The target was ribosome maturation factor RimP from Erysipelothrix sp.

Target sequence: MNSVEKIRELLVPIAEAHEIVINDLLWRNEGSHRILEIPIMFHDKSMDLETSSKMSGLFLEALEGSLGSDLPYDLDVCSPGAERKLNSHAEIEDEIGSHVYVKFKNPFDGRHEIYGTLSSVDEDHIKIEYLEKTRKVNLDVATDNIGLIRLAIKF

Starting minibinder: MRRRTHVTPELRLIRSTSNDRVRLIGILRDEKGNILFTVEKTADKPSDEEVEEMARRAEEEMEEFLRSL

Co-folded model of the target and the binder:
């Protein structure tokens, strides 16, 4: 099986040529099935089935052309979902005001992770607003220390 | 037309590399996460044109449901 990194190198140029963003790319197992899951979207974060079907065909063609031996798997080209990963500065900037989850690369402010409102974004830092008891406080996070940032459901 | 309900469709197009089966799934949910409508279409070894037609028909069904709300 090819690594996610090799597959991404192959598929990202194809997606870009069709103005499609690959939101994520991962192997997962569901019972005895190996699944290559690829959430995709337009730049405005929407998606439709016609585009999913077209990109699915192009992706499969590319994967078959580049692989030396095939192990069976299911290719799942899908929409990203409510907890979409934010993978670029532009994607993060587009979500100012949204509820997010951030996991740090290195512990920061006594934390490994935080949930809060993305209140601001600049080139080197983001601010996450959260409640400490009844006060709204901001945590200023260096972009270099973001391991994962995604949308999060707020309860 | 005015957009009401912020419905984001959950969409999947699944191709099996073992048997070339294609499975297409669309799910419409309300703001609370309750399923309002589901469409699923399946074909064995379809052509690209057949997959495109499956997708078009599924989208028509979802749009028709949304107009009925």
């Amino acid at each position: 099986m090819n690594s996610v990194e090799k597959i991404r190198e192959l598929l990202v140029p194809i997606a870009e040529a069709h103005e499609i963003v690959i939101n994520d790319l991962l192997w997962r197992n569901e019972g005895s099935h190996r699944i290559l899951e690829i959430p995709i979207m337009f730049h405005d974060k929407s998606m439709d089935l016609e585009t999913s079907s077209k990109m699915s065909g192009l992706f499969l063609e590319a994967l078959e052309g580049s692989l030396g031996s095939d192990l069976p798997y299911d290719l799942d080209v899908c929409s990203p979902g409510a907890e979409r990963k934010l993978n670029s500065h532009a994607e993060i900037e587009d979500e100012i005001g949204s509820h997010v989850y951030v996991k740090f690369k290195n512990p920061f402010d006594g934390r490994h992770e935080i949930y809060g409102t993305l209140s601001s974004v600049d080139e080197d830092h983001i601010k996450i607003e959260y409640l400490e008891k009844t006060r709204k406080v901001n945590l200023d996070v260096a972009t270099d220390n973001i391991g994962l940032i995604r949308l999060a459901i707020k309860f | 037309m005015r957009r009401r309900t912020h419905v984001t469709p959950e969409l999947r197009l699944i191709r099996s590399t073992s048997n070339d089966r294609v499975r297409l799934i669309g799910i419409l949910r309300d703001e609370k996460g309750n399923i309002l409508f589901t469409v699923e279409k399946t074909a064995d070894k379809p052509s690209d044109e057949e997959v495109e037609e499956m997708a078009r028909r599924a989208e028509e069904e979802m749009e028709e449901f949304l107009r009925s709300l």

All structures and changes in binding described here were computed, not measured.

## Mutant 1: Leu13Tyr/Glu31Arg

In the starting design, the first parent, Leu13 lay against target Ser52 and Ser53 and shared a backbone hydrogen bond with target Val77. Binder Glu31, in a loop, had no lasting contact. Set against the parent, Leu13Tyr/Glu31Arg was predicted to bind less well.

Tyr13 kept the leucine's contacts and reached target Ser56, while binder Arg15 lost its hold on that serine and binder Met62 left target Leu49. The tyrosine and arginine may have competed for space, although Glu31Arg could also have contributed.

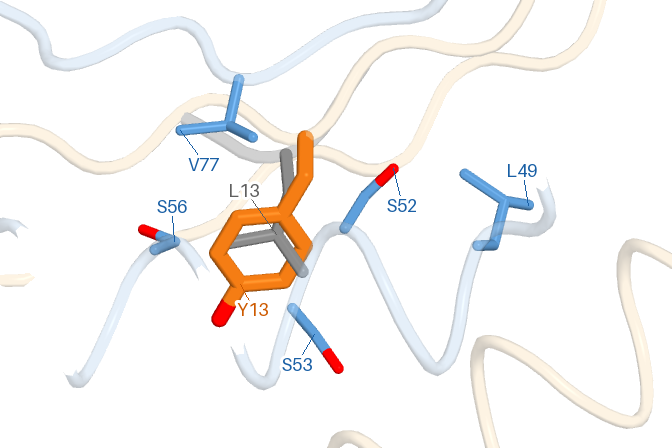
Leu13Tyr near target Ser52, Ser53, Ser56 and Val77, with the old side chain gray, the new one orange and target residues blue. Throughout, dashed lines are the polar contacts of just the one model drawn; the description keeps to bonds found in a majority of the models.

## Mutant 2: Leu13Tyr/Arg15Leu/Glu52Arg

Beside Leu13 on the binder's first strand, Arg15 hydrogen-bonded to target Ser56 and the Ser53 backbone and touched Leu60. On the binder's helix, Glu52 sat near the like-charged target Glu50. In the prediction, Leu13Tyr/Arg15Leu/Glu52Arg seemed to help binding, and it became the parent.

Tyr13 again reached target Ser56, while Leu15 kept the contact with target Leu60 and the backbone bond to Leu75. Arg52 only grazed target Glu50. A compact hydrophobic neighbour may have suited the tyrosine, and removing an acid probably eased repulsion, but these effects were not separated.

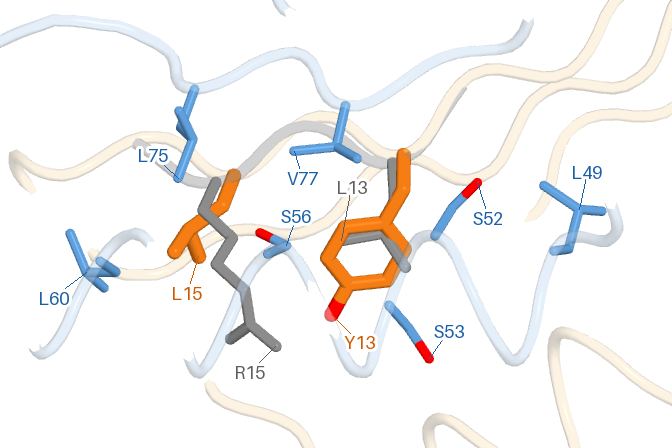
Leu13Tyr and Arg15Leu with target Ser53, Ser56, Leu60, Leu75 and Val77.

## Mutant 3: Arg12His/Thr17Pro

Binder Arg12 formed a salt bridge with target Asp76 and touched Cys78, but lay near the target's positive Arg28. Binder Thr17, in the loop after the strand, hydrogen-bonded to the backbone of target Tyr73. Under Arg12His/Thr17Pro, the modelled interface became neither stronger nor weaker, so the parent stayed.

His12 hydrogen-bonded to Asp76 without the like-charge pairing. Pro17, having no amide hydrogen to donate, lost the Tyr73 bonds and rested on target Leu60. A gain at one position may have offset a loss at the other.

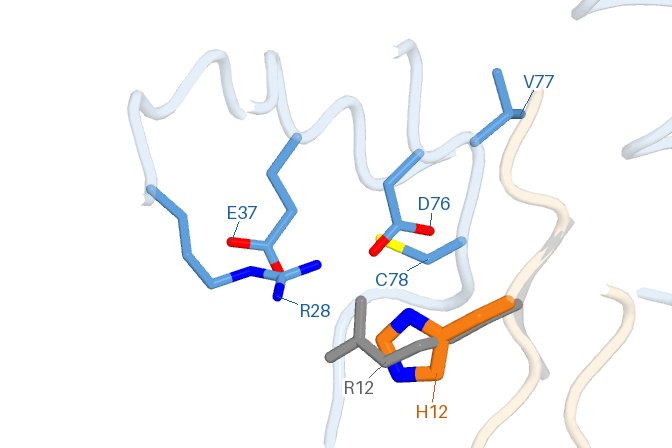
Arg12His among target Arg28, Glu37, Asp76 and Cys78.

## Mutant 4: Ile14Val/Arg52Leu/Glu59Ala

Binder Ile14 lay across target Asp74 and Asp76, and binder Arg52 skimmed target Glu50. On the binder's helix, Glu59 touched target Leu49 and hydrogen-bonded to its backbone, close to the acidic Asp48. Relative to the parent, Ile14Val/Arg52Leu/Glu59Ala sharply lowered the predicted affinity.

Val14 kept both aspartate contacts and Leu52 settled against Glu50, but Ala59 made no lasting contact, and binder Leu24 also lost Leu49. Poorer coverage of that target leucine was a plausible cause, though no single substitution could be blamed.

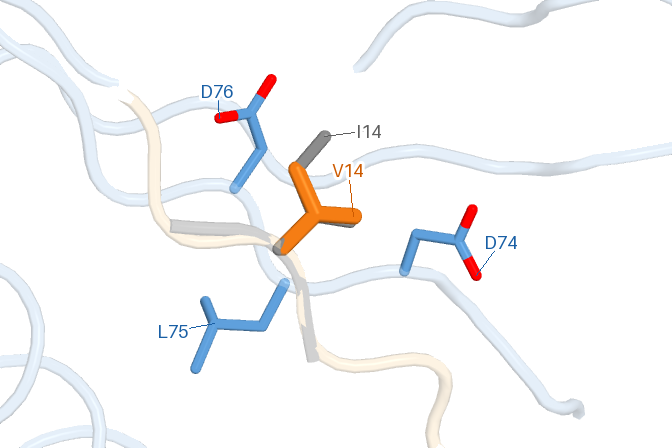
Ile14Val opposite target Asp74, Leu75 and Asp76.

## Mutant 5: Tyr13Phe/Leu15Arg/Thr17Pro

In the parent, Tyr13 covered target Ser52, Ser53 and Ser56, Leu15 touched target Leu60, and Thr17 paired with target Tyr73. The prediction classed Tyr13Phe/Leu15Arg/Thr17Pro as affinity-lowering.

Phe13 covered the same serines, and Arg15 hydrogen-bonded to Ser56 while retaining Leu60. Pro17 exchanged the Tyr73 hydrogen bonds for contact with target Leu60 and Leu71. Since the other two positions kept their partners, the shortened backbone pairing was the likeliest cost.

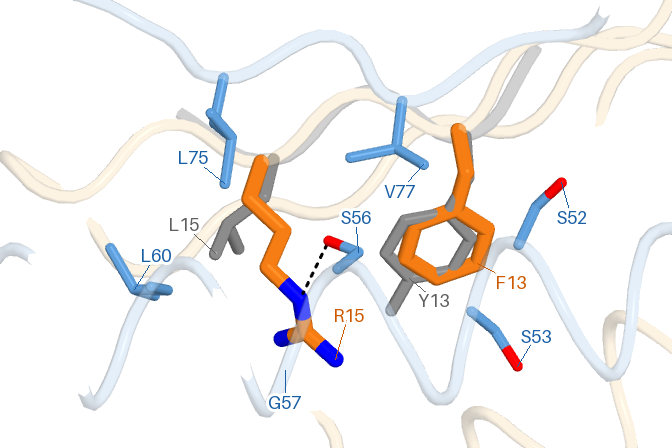
Tyr13Phe and Leu15Arg beside target Ser52, Ser53, Ser56 and Leu60.

## Mutant 6: Ile25Met/Ala58Gly/Glu59Leu

Ile25, on the binder's second strand, and Ala58, on its helix, both brushed target Leu49, whose backbone was bonded to binder Glu59. For Ile25Met/Ala58Gly/Glu59Leu, binding was expected to fall steeply.

Met25 remained at the fringe of Leu49, and neither Gly58 nor Leu59 held on to the target. Glycine tends to destabilize helices, which may have compounded the loss of contacts here.

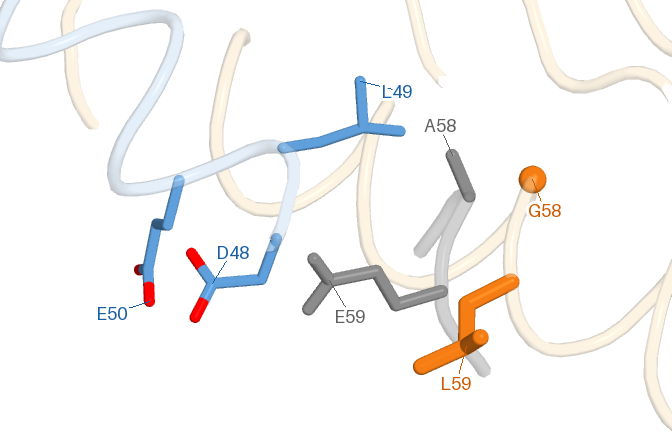
Glu59Leu and Ala58Gly near target Asp48, Leu49 and Glu50.

## Mutant 7: Tyr13Glu/Glu31Asp

The ring of binder Tyr13 lay over the three serines of the target helix, whereas binder Glu31 had no regular partner. Compared with the parent, Tyr13Glu/Glu31Asp showed inferior computed binding.

Glu13 hydrogen-bonded to target Ser53 and Ser56 but packed only against Ser53, and binder Leu24 lost target Leu49. Asp31 remained uninvolved. The new bonds probably did not repay the lost packing and the cost of stripping water from a charged group.

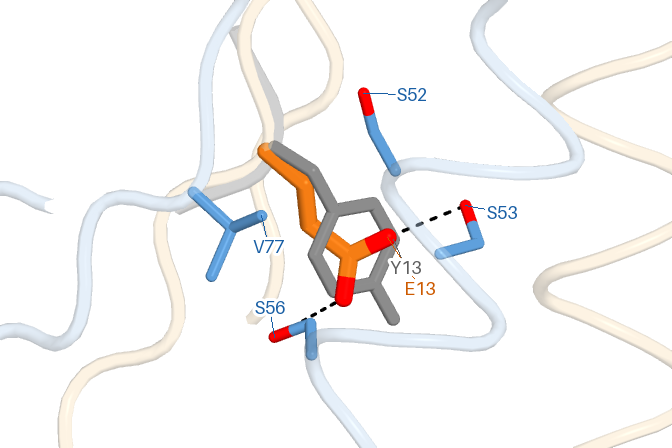
Tyr13Glu with target Ser52, Ser53, Ser56 and Val77.

## Mutant 8: Arg12Lys/Tyr13Lys

Binder Arg12 bridged to target Asp76, and its neighbour Tyr13 combined serine packing with a backbone bond to target Val77. As modelled, Arg12Lys/Tyr13Lys seemed to hurt binding badly.

Lys12 preserved the salt bridge, but Lys13 touched only target Ser53 and lost the Val77 bond. Binder Leu11 also lost its backbone pairing with target Ser79 and its contacts with Met47 and Asp48. This suggested that a flexible, charged residue at position 13 loosened a whole stretch of the strand.

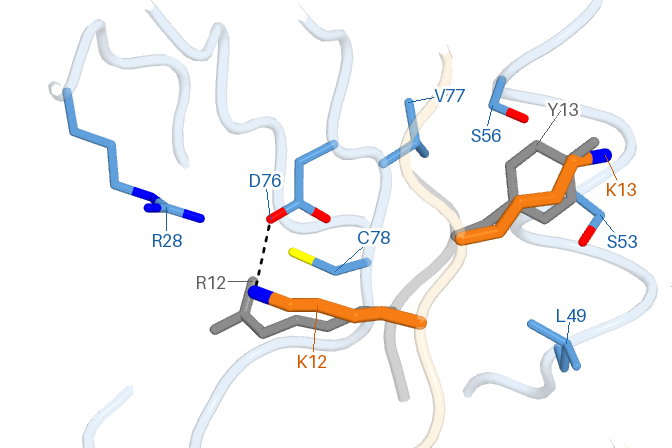
Tyr13Lys and Arg12Lys with target Arg28, Ser53, Asp76 and Val77.

## Mutant 9: Ser16Thr/Ala55Arg

Binder Ser16 hydrogen-bonded to target Asp74, and Ala55, on the binder's helix, fitted against target Leu49 and Glu50. Under Ser16Thr/Ala55Arg, the predicted interface became much weaker.

Thr16 kept the hydrogen bond and Arg55 touched the same residues as alanine had. However, binder Glu59 lost its bond to the Leu49 backbone, and binder Leu11 left target Met47. The bulky arginine may have disturbed the seating of the helix, despite a charge that complemented Glu50.

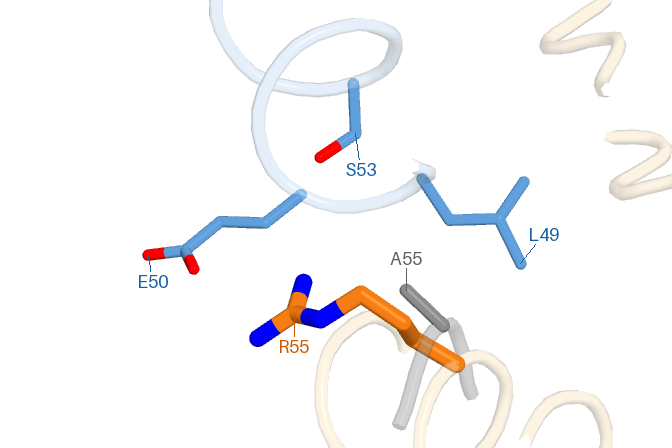
Ala55Arg beside target Leu49, Glu50 and Ser53.

## Mutant 10: Leu11Phe/Arg12Tyr/Val51Pro

Binder Leu11 nestled against target Met47, Asp48 and Leu49. Binder Arg12 supplied the salt bridge to target Asp76, and binder Val51 lightly touched target Ser53. Relative to the parent, the computed affinity of Leu11Phe/Arg12Tyr/Val51Pro was lowered.

Phe11 kept the leucine's contacts and added packing against target Ser79, whereas Tyr12 retained only target Cys78. Pro51 still grazed Ser53. Losing Asp76, placing proline in the helix, or both could have explained the decline.

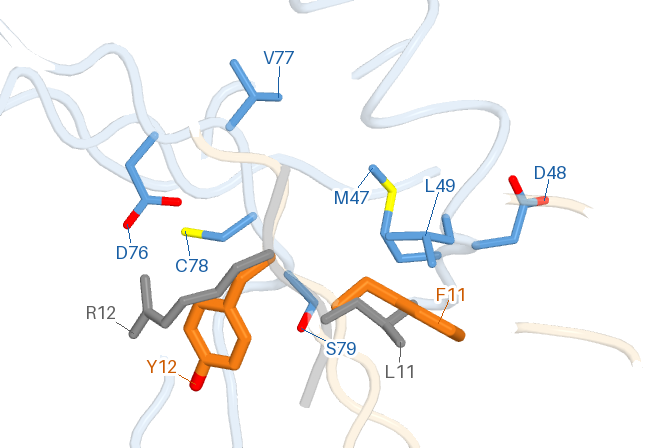
Leu11Phe and Arg12Tyr with target Met47, Leu49, Asp76, Cys78 and Ser79.

## Mutant 11: Leu11Ile/Glu59Lys

Binder Leu11 and Glu59 both touched target Leu49, one from the strand and the other from the helix. Leu11Ile/Glu59Lys was predicted to be affinity-preserving, and the parent was retained.

Ile11 kept all the leucine's contacts and also packed against target Ser79, while Lys59 had no persistent partner. The Glu59 contacts were thus dispensable in this setting, so their loss alone may not have explained mutants 4 and 6. Lysine's charge near an acidic patch, or the isoleucine, might have compensated.

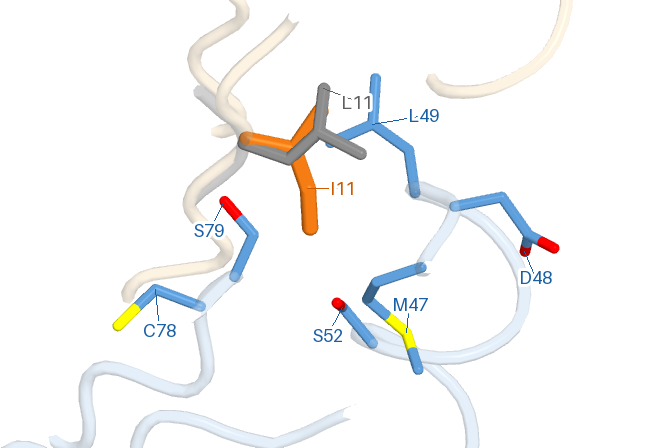
Leu11Ile among target Met47, Asp48, Leu49 and Ser79.

## Mutant 12: Leu15Trp/Thr17Arg

Binder Leu15 rested on target Leu60, and binder Thr17 tied the adjoining loop to target Tyr73. For Leu15Trp/Thr17Arg, the model expected a large fall in binding.

Trp15 gained contacts with target Ser56 and Leu75, and Arg17 abandoned Tyr73 for target Ser69 and a salt bridge with Glu64. The binder shifted, and its Ile14 lost target Asp74. The two large side chains apparently won their contacts at the expense of the strand's alignment.

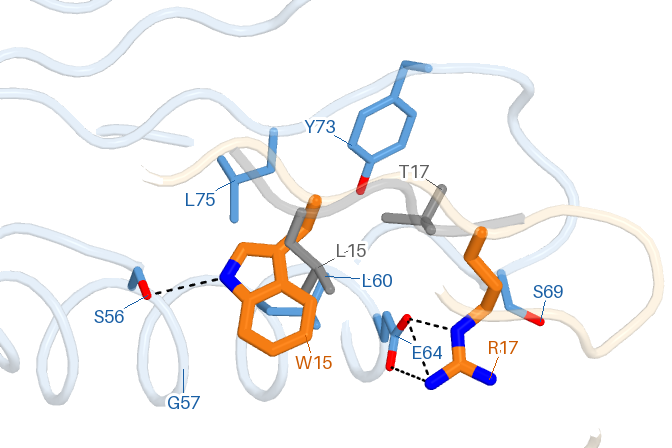
Leu15Trp and Thr17Arg with target Ser56, Leu60, Glu64, Ser69 and Tyr73.

## Mutant 13: Tyr13Phe/Leu24Tyr/Glu31Val

In the binder, Tyr13 faced the target serines, Leu24 reached target Leu49 from the second strand, and Glu31 made no stable contact. Against the parent, the predicted binding of Tyr13Phe/Leu24Tyr/Glu31Val was inferior.

Phe13 preserved the ring contacts, Tyr24 kept Leu49 and added a hydrogen bond to target Ser53, and Val31 found no partner. The contacts did not explain the loss.

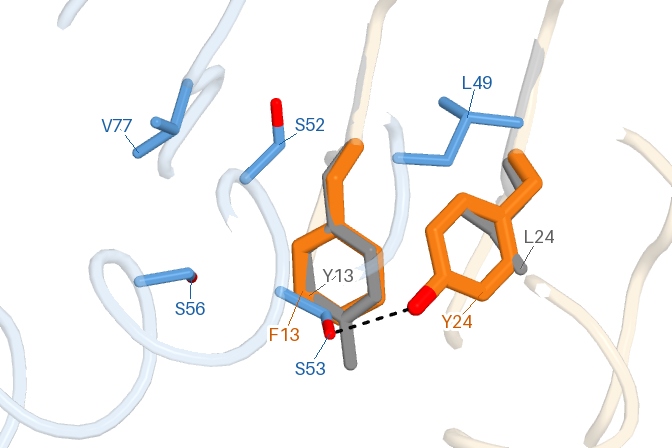
Tyr13Phe and Leu24Tyr near target Leu49, Ser52, Ser53 and Ser56.

## Mutant 14: Tyr13Phe/Leu15Arg

Binder Tyr13 and Leu15 spanned the target helix from Ser52 to Leu60. In the calculation, Tyr13Phe/Leu15Arg seemed binding-neutral, leaving the parent in place.

Both new residues kept their predecessors' contacts, although binder Ser16 lost its bond to target Asp74. The tyrosine hydroxyl therefore appeared unnecessary here. Mutant 5 differed only by Thr17Pro, which pointed to the proline as the source of its predicted loss.

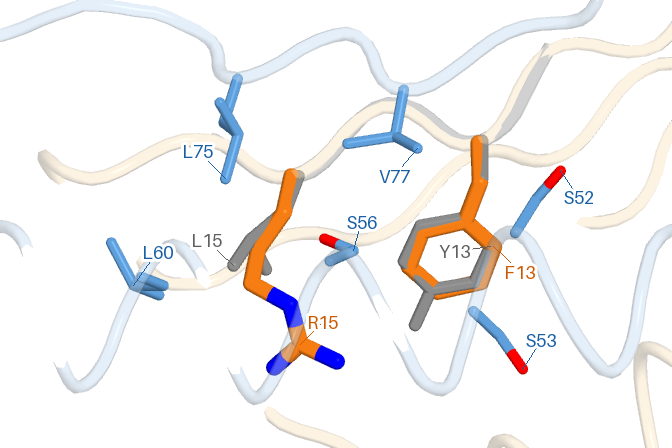
Tyr13Phe and Leu15Arg with target Ser53, Ser56, Leu60, Leu75 and Val77.

## Mutant 15: Arg12His/Ala58Val

Binder Arg12 lay near both the attracting Asp76 and the repelling Arg28 of the target, while binder Ala58 scarcely reached target Leu49. Under Arg12His/Ala58Val, the modelled interface became stronger, and this mutant became the parent.

His12 hydrogen-bonded to Asp76 and packed against it and target Cys78. Val58 made full contact with Leu49. Binder Ser18 gained target Pro72, although the contact with target Met47 and the hydrogen bond to Asp74 were lost. Reduced repulsion and fuller hydrophobic packing probably helped, but neither substitution was tested alone.

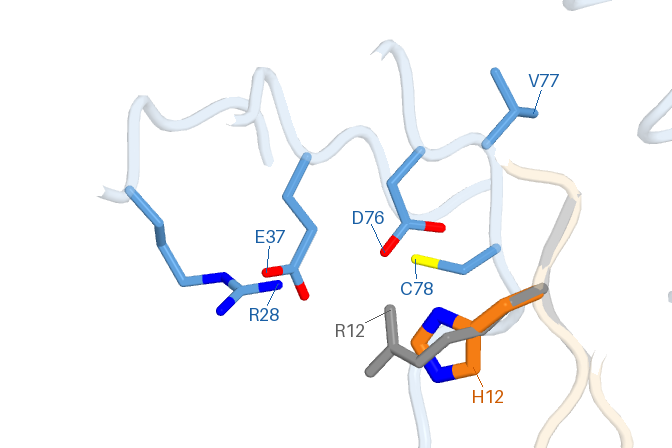
Arg12His beside target Arg28, Glu37, Asp76 and Cys78.

## Mutant 16: Glu10Ile/Leu11Gln/Ala55Lys

In the new parent, Glu10 brushed target Ser79, Leu11 touched target Asp48 and Leu49, and Ala55 sat against that same leucine. Glu10Ile/Leu11Gln/Ala55Lys greatly lowered the predicted affinity.

Ile10 met target Gly81, and Gln11 hydrogen-bonded to target Ser52 and the Asp48 backbone, but Lys55 lost Leu49. The binder moved, and its Thr17 bonds to target Tyr73 broke. As in mutant 9, a long side chain at position 55 may have fitted poorly, though the polar Gln11 could have shared the blame.

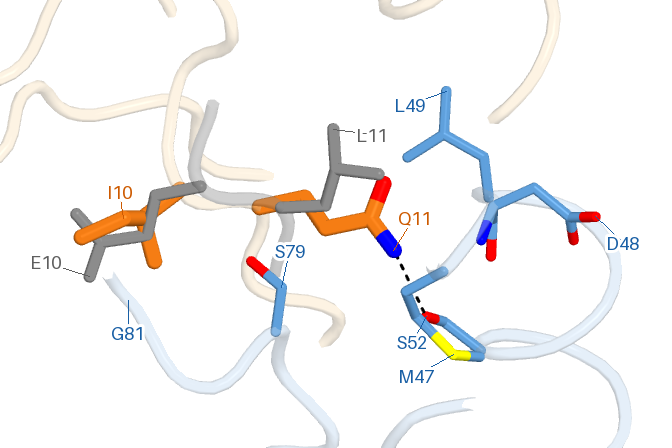
Leu11Gln and Glu10Ile with target Asp48, Leu49, Ser52, Ser79 and Gly81.

## What the predictions favored

The best design overall was mutant 15, which carried Arg12His/Leu13Tyr/Arg15Leu/Glu52Arg/Ala58Val. Its interface was modelled with confidence, and it was predicted to bind better than the start.

Final sequence: MRRRTHVTPELHYILSTSNDRVRLIGILRDEKGNILFTVEKTADKPSDEEVREMARRVEEEMEEFLRSL

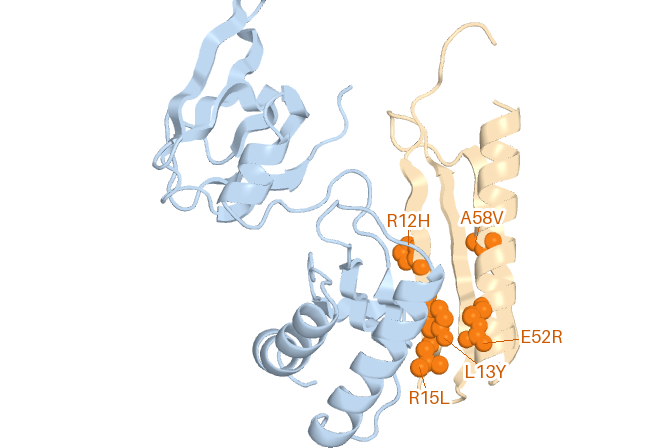
The final complex, with the target pale blue, the binder pale orange and side chains that differ from the start as orange spheres.

The predictions favored a binder that paired along the edge of a target strand, with backbone bonds from positions 11, 13, 15 and 17 to target Ser79, Val77, Leu75 and Tyr73. The preferred side chains were leucine or isoleucine at 11, a partner for target Asp76 such as histidine at 12, and threonine at 17. An aromatic ring at 13 over the target serines worked well alongside leucine at 15, although phenylalanine with arginine did about equally well.

They also favored enclosing target Leu49 with compact hydrophobic residues, namely binder Leu11, Leu24, Ala55 and Val58, and the best design had no acid at 52 facing target Glu50. Position 59 accepted glutamate or, alongside Ile11, lysine. Judging mostly from combined substitutions, the things to avoid were charge at 13, long side chains at 55, glycine or proline in the helix, and changes at 15 and 17 that traded backbone pairing for new side-chain contacts.